# Substitutions in a nanobody designed against a HicA family toxin

The target was a type II toxin-antitoxin system HicA family toxin from Rhodocyclales.

Target sequence: MSNKAKQVARLRSLPADFTWDEATRLLKLCGFEQLKSKGGSGRKFRHGSGVKFFAHEPHPEPILKKYALEDLIEALQNAGEIE

Starting nanobody (VHH), numbered sequentially along the chain: QVQLQESGGGLVQPGGSLRLSCAASGDISKFKALGWYRQSPGKQRELVATIFSSGNTLHVYSVKGRFTISRENAKNAWYLQMNSLKPEDTGVYYCHARDNDHEESWGQGTQVTVSS

A model of the two together, with the target as the first chain:
């Protein structure tokens, strides 16, 4: 099982400890690039297909909330990177 | 706040089928995500399936191919078709809705028991 496939399987389980670093690495593995941002915690990503993903970088804990994980999954589906 | 009510739970033999329904008191077209969760005795409430406003669906691995989430906006309702039921599917099933502001609404739950 590829590193991408393992991380997708972990994401789909909606784990309580999924980190911002894990999310950004998975987005990169799936062909998203991080766009430049202006101040604040907002972070934007764009896939070559034109699909965008936005999330607030979590603070102080680097752990993403469940709804952010769901939205990440949908973005990957919209980009055609996962089913 | 929109009120959610589950129906369609019950006792079924392994291999059987059930169809759960969630009825909402208001317009569901505003929600980003509509879903089903379940809670087995001694375990945490866990996601079963989500249908997004985009039409995309997410099913957890343990139910993929057996369960199907669907929605009817005109009826302010969504459904979980559960086929090939197993004893491990036993639990209380809750319908769930999340809006674009991340506010959540939950049903009160319906019991599903899969037992011979």
């Amino acid at each position: 099982m590829s590193n991408k496939a393992k991380q997708v399987a972990r994401l789909r389980s909606l784990p309580a400890d999924f980190t911002w670093d894990e999310a950004t690495r998975l987005l990169k593995l799936c062909g998203f690039e991080q766009l430049k941002s202006k101040g604040g915690s907002g972070r934007k990503f764009r896939h070559g297909s034109g699909v965008k993903f936005f999330a607030h970088e979590p603070h102080p804990e680097p752990i993403l909330k469940k709804y952010a994980l769901e939205d990440l999954i949908e973005a990957l589906q919209n980009a055609g990177e996962i089913e | 706040q929109v009120q959610l009510q589950e129906s369609g739970g019950g006792l079924v033999q392994p291999g059987g089928s059930l169809r759960l329904s969630c009825a909402a008191s208001g317009d569901i077209s505003k929600f980003k995500a509509l879903g089903w969760y379940r809670q087995s005795p001694g375990k945490q409430r866990e996601l079963v399936a989500t249908i997004f406003s985009s039409g995309n669906t997410l099913h957890v691995y343990s139910v993929k191919g057996r369960f199907t989430i669907s929605r009817e906006n005109a009826k302010n309702a969504w459904y979980l078709q559960m086929n090939s039921l197993k004893p491990e599917d036993t639990g209380v099933y809750y319908c769930h809705a999340r809006d674009n502001d991340h506010e959540e609404s939950w049903g009160q739950g319906t019991q599903v028991t899969v037992s011979s």

All structures and binding effects described here were computed, not measured.

## 1. Arg98→Thr + Glu104→Arg

Both substitutions lay in the binder's CDR3. Arg98 had rested against target Tyr67 and formed salt bridges with target Glu70 and Asp71, while Glu104 had no consistent partner. The variant was predicted to lose much of its affinity. It could not be placed reliably on the target, probably because threonine lacked arginine's charge and reach, though Arg104 may have contributed. The starting design remained the running best.

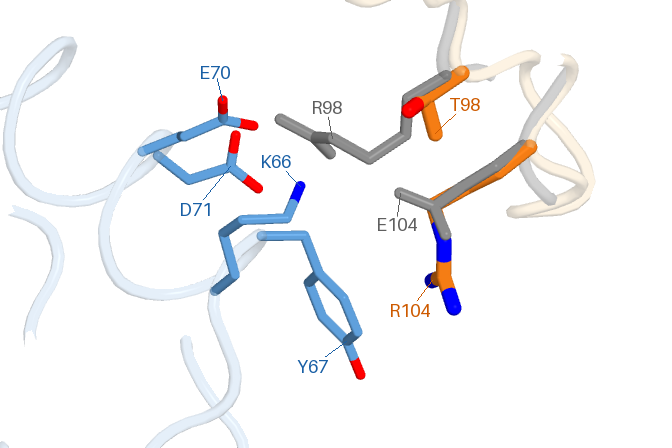
Arg98→Thr + Glu104→Arg overlaid on the earlier pose, with old side chains in gray, new ones in orange, and target Lys66, Tyr67, Glu70 and Asp71 in blue. Dashes in these pictures mark polar contacts in a single prediction; some don't hold up in repeat predictions, and the text doesn't count them.

## 2. His96→Phe + Arg98→Gly

This candidate changed CDR3's His96, which had no steady contact, and Arg98, the partner of target Tyr67, Glu70 and Asp71. Against the running best, predicted binding was far weaker. No clear binding pose emerged. Glycine offered the acidic pair no side chain and may also have loosened the loop.

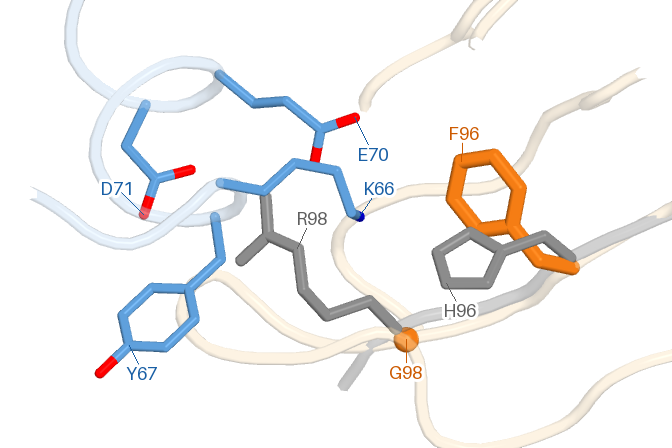
His96→Phe + Arg98→Gly overlaid on the earlier pose, near target Lys66, Tyr67, Glu70 and Asp71.

## 3. Arg98→Leu

Binder Arg98, facing target Tyr67, Glu70 and Asp71, was now replaced alone. The substitution greatly weakened predicted binding and left the pose uncertain. Leucine could in principle lie against a tyrosine ring but could not pair with carboxylates, which suggested that hydrophobic bulk was no replacement for the salt bridges.

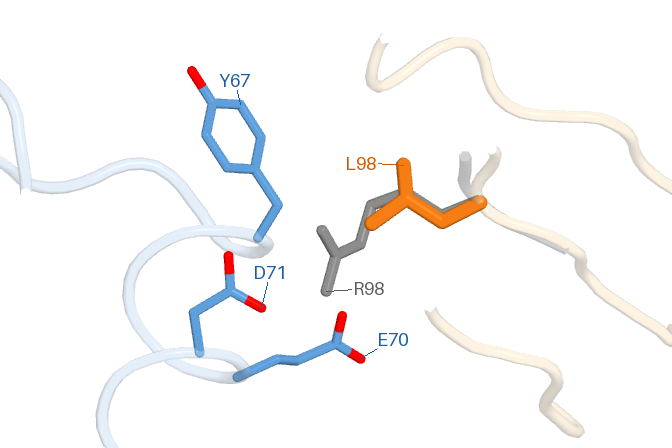
Arg98→Leu overlaid on the earlier pose, beside target Tyr67, Glu70 and Asp71.

## 4. Thr50→Ile + Ser53→Leu

In CDR2, Thr50 had hydrogen-bonded to target Glu70, and Ser53 had made no lasting contact. The variant gained predicted affinity and became the running best.

Ile50 packed against target Glu70, Leu53 grazed target Glu74, and binder Lys32 moved its salt bridge from Glu74 to Asp71. Packing along the glutamate's carbon chain may have been worth more than the hydrogen bond, but neither substitution was tested alone.

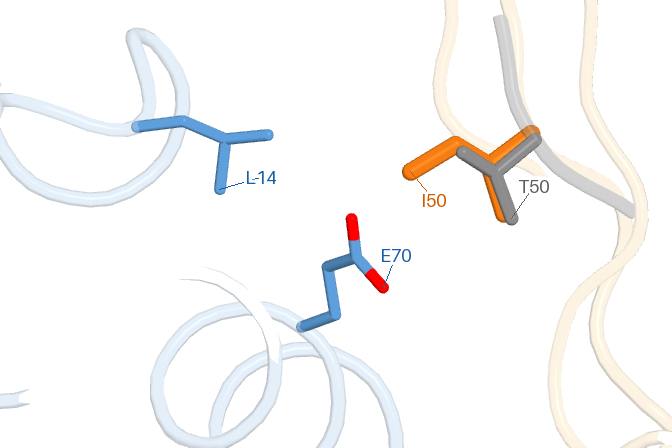
Thr50→Ile with target Leu14 and Glu70.

## 5. Leu53→Asn + His102→Met

Leu53 in CDR2 had only brushed target Glu74, whereas His102 in CDR3 had leaned on target Tyr67. Compared with the running best, modelled binding was weaker, and the pair was dropped.

Asn53 stayed marginal, and Met102 made no steady contact. Binder Lys32 switched back to target Glu74, and binder Lys64 approached the like-charged target Arg12. Binder Tyr37 lost a hydrogen bond to target Lys66, and binder Leu58 lost contact with Arg12. A new hydrogen bond from binder His96 to Tyr67 apparently did not offset these changes and the missing ring packing at position 102.

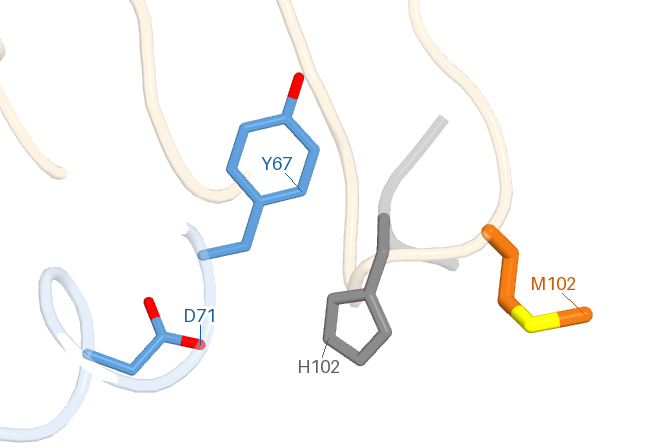
His102→Met with target Tyr67 and Asp71.

## 6. Ala33→Val + Phe52→Leu

Ala33 in CDR1 had scarcely reached target Glu70, while Phe52 in CDR2 had covered Glu70, Ile73 and Glu74 on the target helix. Together the substitutions weakened predicted binding and were not kept.

Val33 pressed against Glu70, but Leu52 retained only Glu74. Binder Ile50 lost its packing on Glu70, and binder Arg98 its salt bridge to target Asp71. New contacts from binder Asn56, Leu58 and His59 to target Gln77, Leu14 and Arg12, respectively, did not compensate. Leucine probably covered the helix less well than the ring, and valine may have crowded its neighbours.

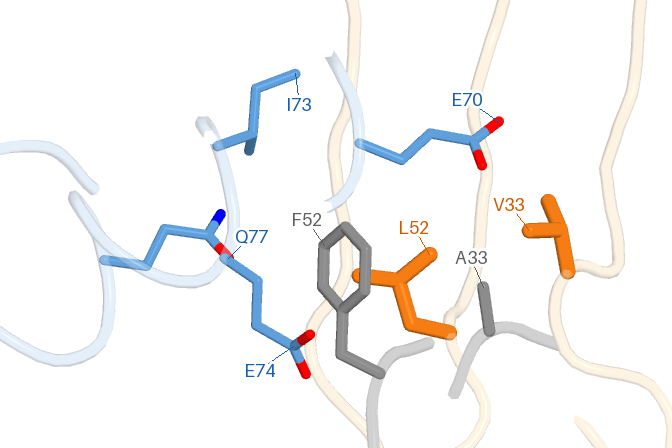
Ala33→Val + Phe52→Leu with target Glu70, Ile73, Glu74 and Gln77.

## 7. Phe52→Leu + Glu104→Pro

Binder Phe52 had spanned target Glu70, Ile73 and Glu74, and in the running best CDR3's Glu104 formed a salt bridge with target Lys66. The variant showed a large loss of computed affinity. No dependable pose was found. Proline removed a charge and may have distorted CDR3, compounding the loss of the aromatic ring.

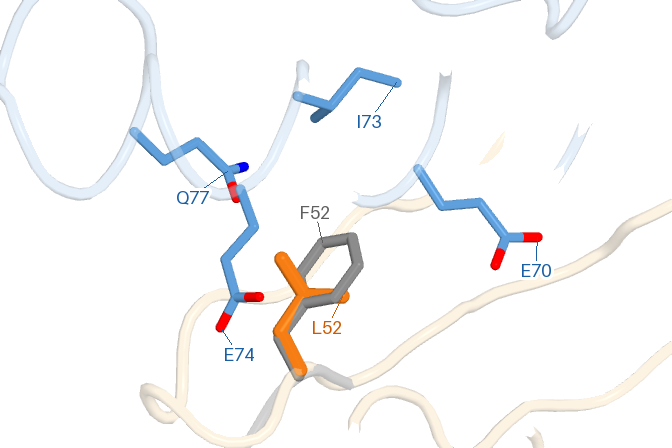
Phe52→Leu overlaid on the earlier pose, against target Glu70, Ile73, Glu74 and Gln77.

## 8. Leu58→Phe

Leu58 in CDR2 had sat against target Arg12 and Ile73. Relative to the running best, predicted binding was stronger, and this candidate took its place.

Phe58 kept both contacts and also reached target Leu14. The larger, flat ring probably fitted the nonpolar patch formed by Leu14, Ile73 and the stem of Arg12 more fully. The gain came even though binder Glu104 lost its salt bridge to target Lys66 and binder Lys64 drew near the positive Arg12.

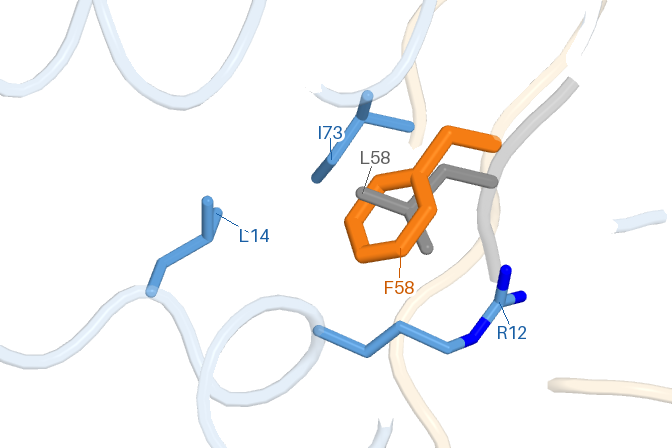
Leu58→Phe with target Arg12, Leu14 and Ile73.

## 9. Lys32→His + Asn56→Tyr

Lys32 in CDR1 had lain against target Asp71 in a salt bridge. Asn56 in CDR2 had touched target Gln77 and hydrogen-bonded to target Asn78. The pair sharply weakened modelled binding, with no trustworthy pose. A mostly neutral histidine would be a poor partner for aspartate, and tyrosine may have been too large for asparagine's place; either could have been responsible.

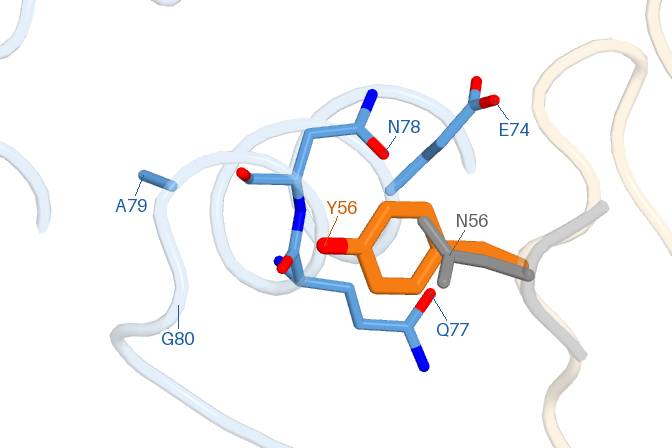
Asn56→Tyr overlaid on the earlier pose, near target Glu74, Gln77 and Asn78.

## 10. Phe52→Leu + Phe58→Trp

In CDR2, Phe52 had packed against target Glu70 and Glu74, and Phe58 against target Arg12, Leu14 and Ile73. The variant was predicted to lose a great deal of affinity, and its contacts could not be assigned. Tryptophan may have overfilled the patch, but Phe52→Leu had already appeared in unfavourable candidates, so this said little about the size limit at position 58.

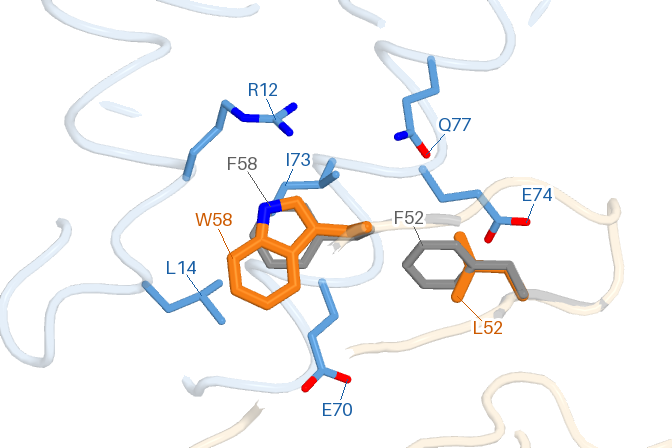
Phe52→Leu + Phe58→Trp overlaid on the earlier pose, with target Arg12, Leu14, Glu70, Ile73 and Glu74.

## 11. Arg98→Ile + His102→Phe

Both CDR3 residues had contacted target Tyr67, with Arg98 also bridging to target Glu70 and Asp71. Against the running best, computed binding was much weaker. The binder found no convincing placement. As with leucine at position 98, nonpolar side chains presumably left the acidic pair without a good partner.

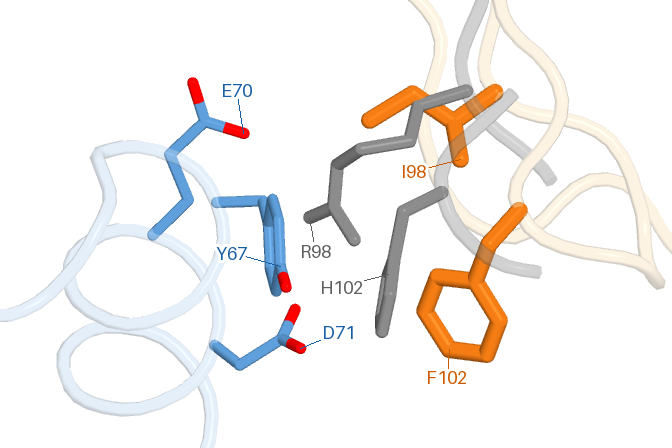
Arg98→Ile + His102→Phe overlaid on the earlier pose, around target Tyr67, Glu70 and Asp71.

## 12. Phe52→Leu + Thr57→Ala

In CDR2, Phe52 had rested on target Glu70 and Glu74, and Thr57 had made a backbone hydrogen bond to target Gln77. The substitutions severely weakened predicted binding, leaving the pose unresolved. Because alanine could still make a backbone bond, the lost ring was the likelier cause, although threonine may have helped hold the local shape.

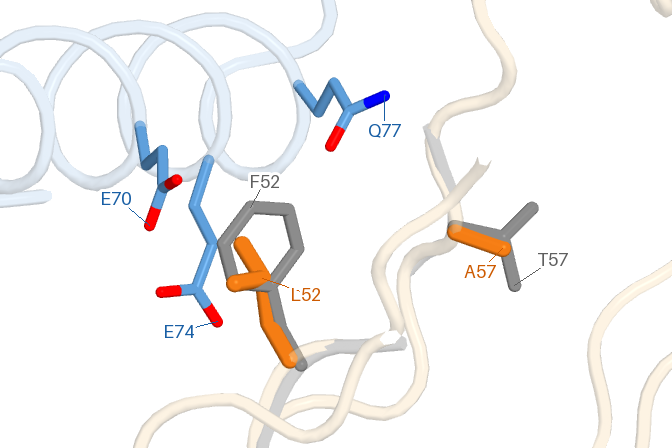
Phe52→Leu + Thr57→Ala overlaid on the earlier pose, with target Glu70, Glu74 and Gln77.

## 13. Ser54→Arg + Phe58→Lys

Ser54 in CDR2 had hydrogen-bonded to target Glu74, and binder Phe58 had covered target Arg12, Leu14 and Ile73. The variant's predicted affinity fell steeply, and no reliable complex was obtained. Lysine would have put a positive charge on a nonpolar patch beside Arg12, while arginine may have been too bulky at position 54.

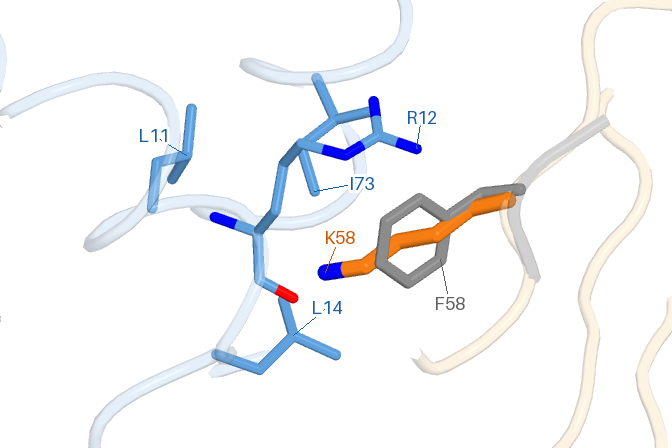
Phe58→Lys overlaid on the earlier pose, near target Leu11, Arg12, Leu14 and Ile73.

## 14. Ile50→His

Ile50 in CDR2 had packed against target Glu70. Compared with the running best, expected binding was far weaker, with no well-defined pose. Since both threonine and isoleucine had been accommodated, the wider, rigid imidazole probably fitted poorly in a space suited to compact branched side chains.

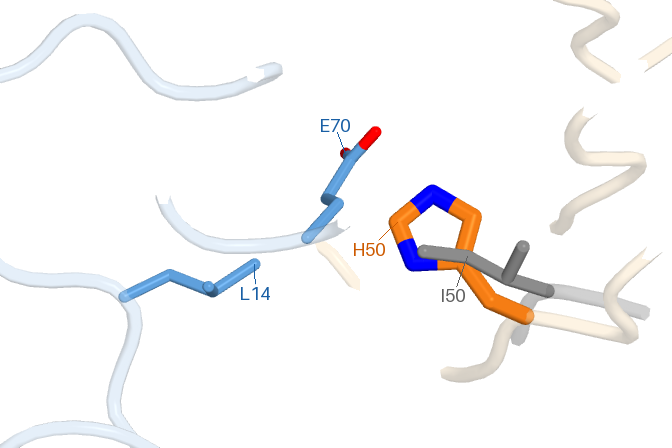
Ile50→His with target Leu14 and Glu70.

## 15. Ser54→Pro + Arg98→Ser

Binder Ser54 had hydrogen-bonded to target Glu74, and binder Arg98 had engaged target Tyr67, Glu70 and Asp71. The pair greatly weakened computed binding, and the binder's position became uncertain. Losing arginine was probably sufficient, so any effect of proline on CDR2 could not be separated out.

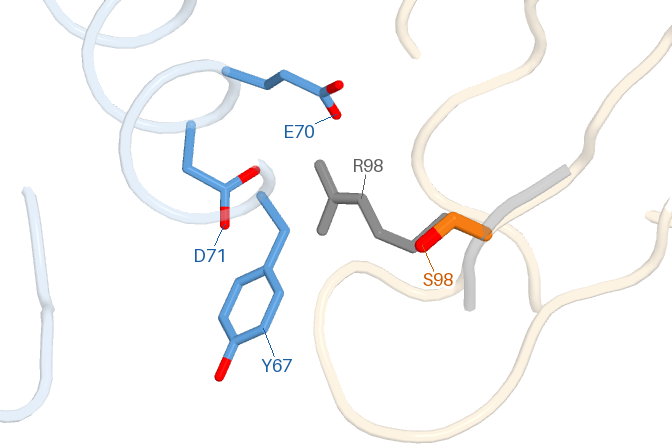
Arg98→Ser overlaid on the earlier pose, beside target Tyr67, Glu70 and Asp71.

## 16. Thr57→Ser + Arg98→Thr

Binder Thr57 had made the backbone bond to target Gln77, while binder Arg98 had held target Tyr67, Glu70 and Asp71. The variant lost much of its predicted affinity.

In a shifted pose, Ser57 kept the backbone bond, but Thr98 managed only a hydrogen bond to Glu70. Binder Ile50, Asn56 and Phe58 lost packing on target Glu70, Gln77 and Leu14, respectively, while binder Phe52, Lys64 and Glu104 gained it on target Ile73, Glu83 and Lys66. A short, neutral hydroxyl group seemed unable to anchor the interface as arginine had.

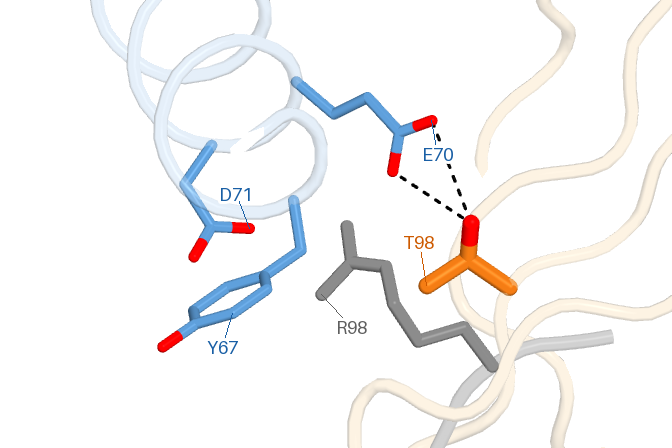
Arg98→Thr with target Tyr67, Glu70 and Asp71.

## 17. Leu53→Glu + Phe58→Val

In CDR2, Leu53 had skimmed target Glu74, and Phe58 had spanned target Arg12, Leu14 and Ile73. Against the running best, predicted binding was weaker, so neither substitution was retained.

Val58 reached only Arg12, and Glu53 had no regular partner. Binder Lys32 lost its salt bridge to target Asp71, although binder Glu104 regained target Lys66 and binder Lys64 left Arg12. Valine was probably too small for the patch, and an added negative charge may have been unwelcome near the acidic helix.

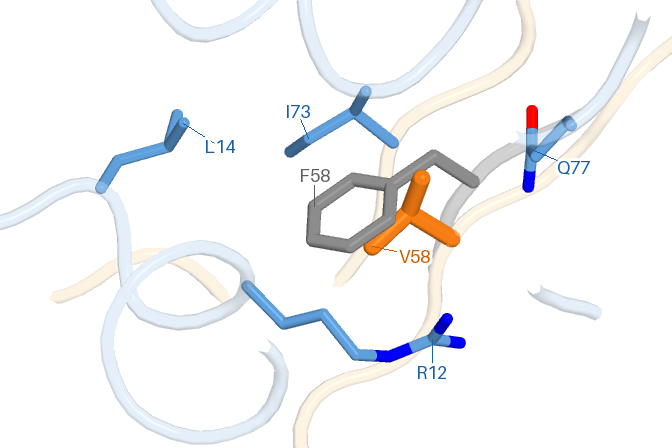
Phe58→Val with target Arg12, Leu14, Ile73 and Gln77.

## 18. Leu53→Ser + Ser54→Gly

Both CDR2 residues had faced target Glu74, Leu53 with a glancing contact and Ser54 with a hydrogen bond. The substitutions improved predicted binding, making this the running best.

Ser53 and Gly54 touched Glu74 only lightly, but binder Lys32 gained a salt bridge to it. Glycine may have eased the CDR2 turn or freed Glu74 for a charged partner, though the two substitutions' shares were not separated.

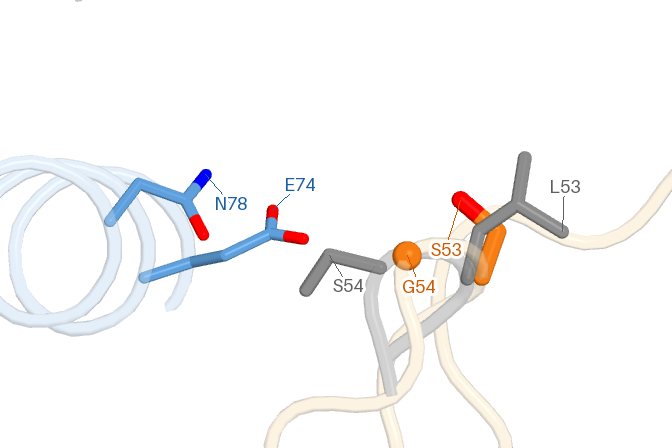
Leu53→Ser + Ser54→Gly with target Glu74 and Asn78.

## 19. Arg98→His

Arg98 in CDR3 had retained its packing on target Tyr67 and its salt bridges to target Glu70 and Asp71. The histidine variant suffered a large loss of modelled affinity and had no credible pose. Although able to stack and hydrogen-bond, histidine was probably too short and too weakly charged to serve both carboxylates.

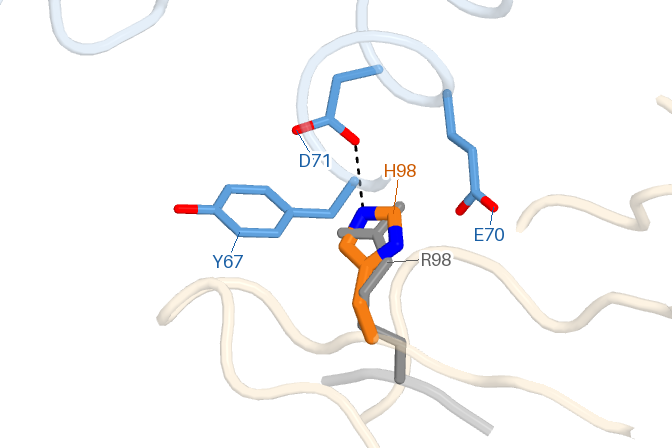
Arg98→His overlaid on the earlier pose, beside target Tyr67, Glu70 and Asp71.

## The final design

Candidate 18 was the overall best, predicted to bind far better than the start through a confidently modelled interface. It carried Thr50→Ile + Ser54→Gly + Leu58→Phe, position 53 having returned to serine.

Final sequence: QVQLQESGGGLVQPGGSLRLSCAASGDISKFKALGWYRQSPGKQRELVAIIFSGGNTFHVYSVKGRFTISRENAKNAWYLQMNSLKPEDTGVYYCHARDNDHEESWGQGTQVTVSS

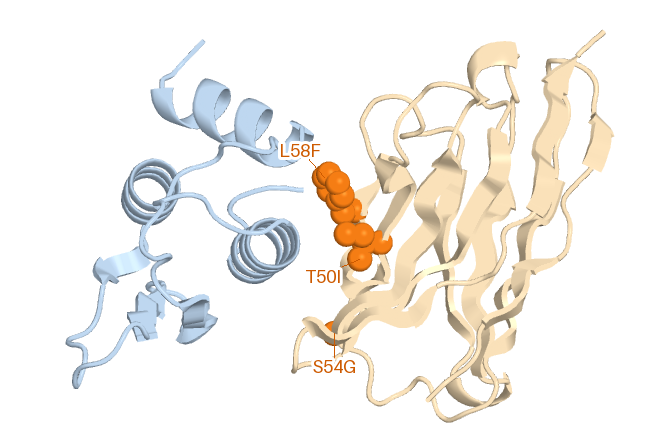
The final complex, with the target in pale blue, the binder in pale orange and the side chains that differ from the start as orange spheres.

## What the predictions favoured

The clearest preference was for arginine at binder position 98, where a long, positive side chain joined target Glu70 and Asp71 while lying against target Tyr67. Every candidate that replaced it fared far worse, including the single substitutions to leucine and histidine.

In CDR2, the predictions favoured phenylalanine at position 58, over the target patch around Arg12 and Ile73; this was the only gain traced to one substitution. They also appeared to favour phenylalanine at 52 against target Glu70 and Glu74: every candidate with leucine there lost ground, although each carried a second change. Position 50 suited a compact branched residue such as isoleucine, and positions 53 and 54 did well as a small serine and glycine pair.

Around this core, the final binder had Lys32 paired with target Glu74, Tyr37 hydrogen-bonded to target Lys66 and Glu70, and Leu47 against target Leu14. Its Asn56 and Thr57 engaged the target's Gln77 and Asn78 region, and its His102 lay on target Tyr67. None was varied alone, so their individual importance remained open.

The predictions argued against short or neutral residues at binder position 98 and histidine at 50. More tentatively, they argued against removing the ring at 52 or placing a small or positively charged side chain at 58.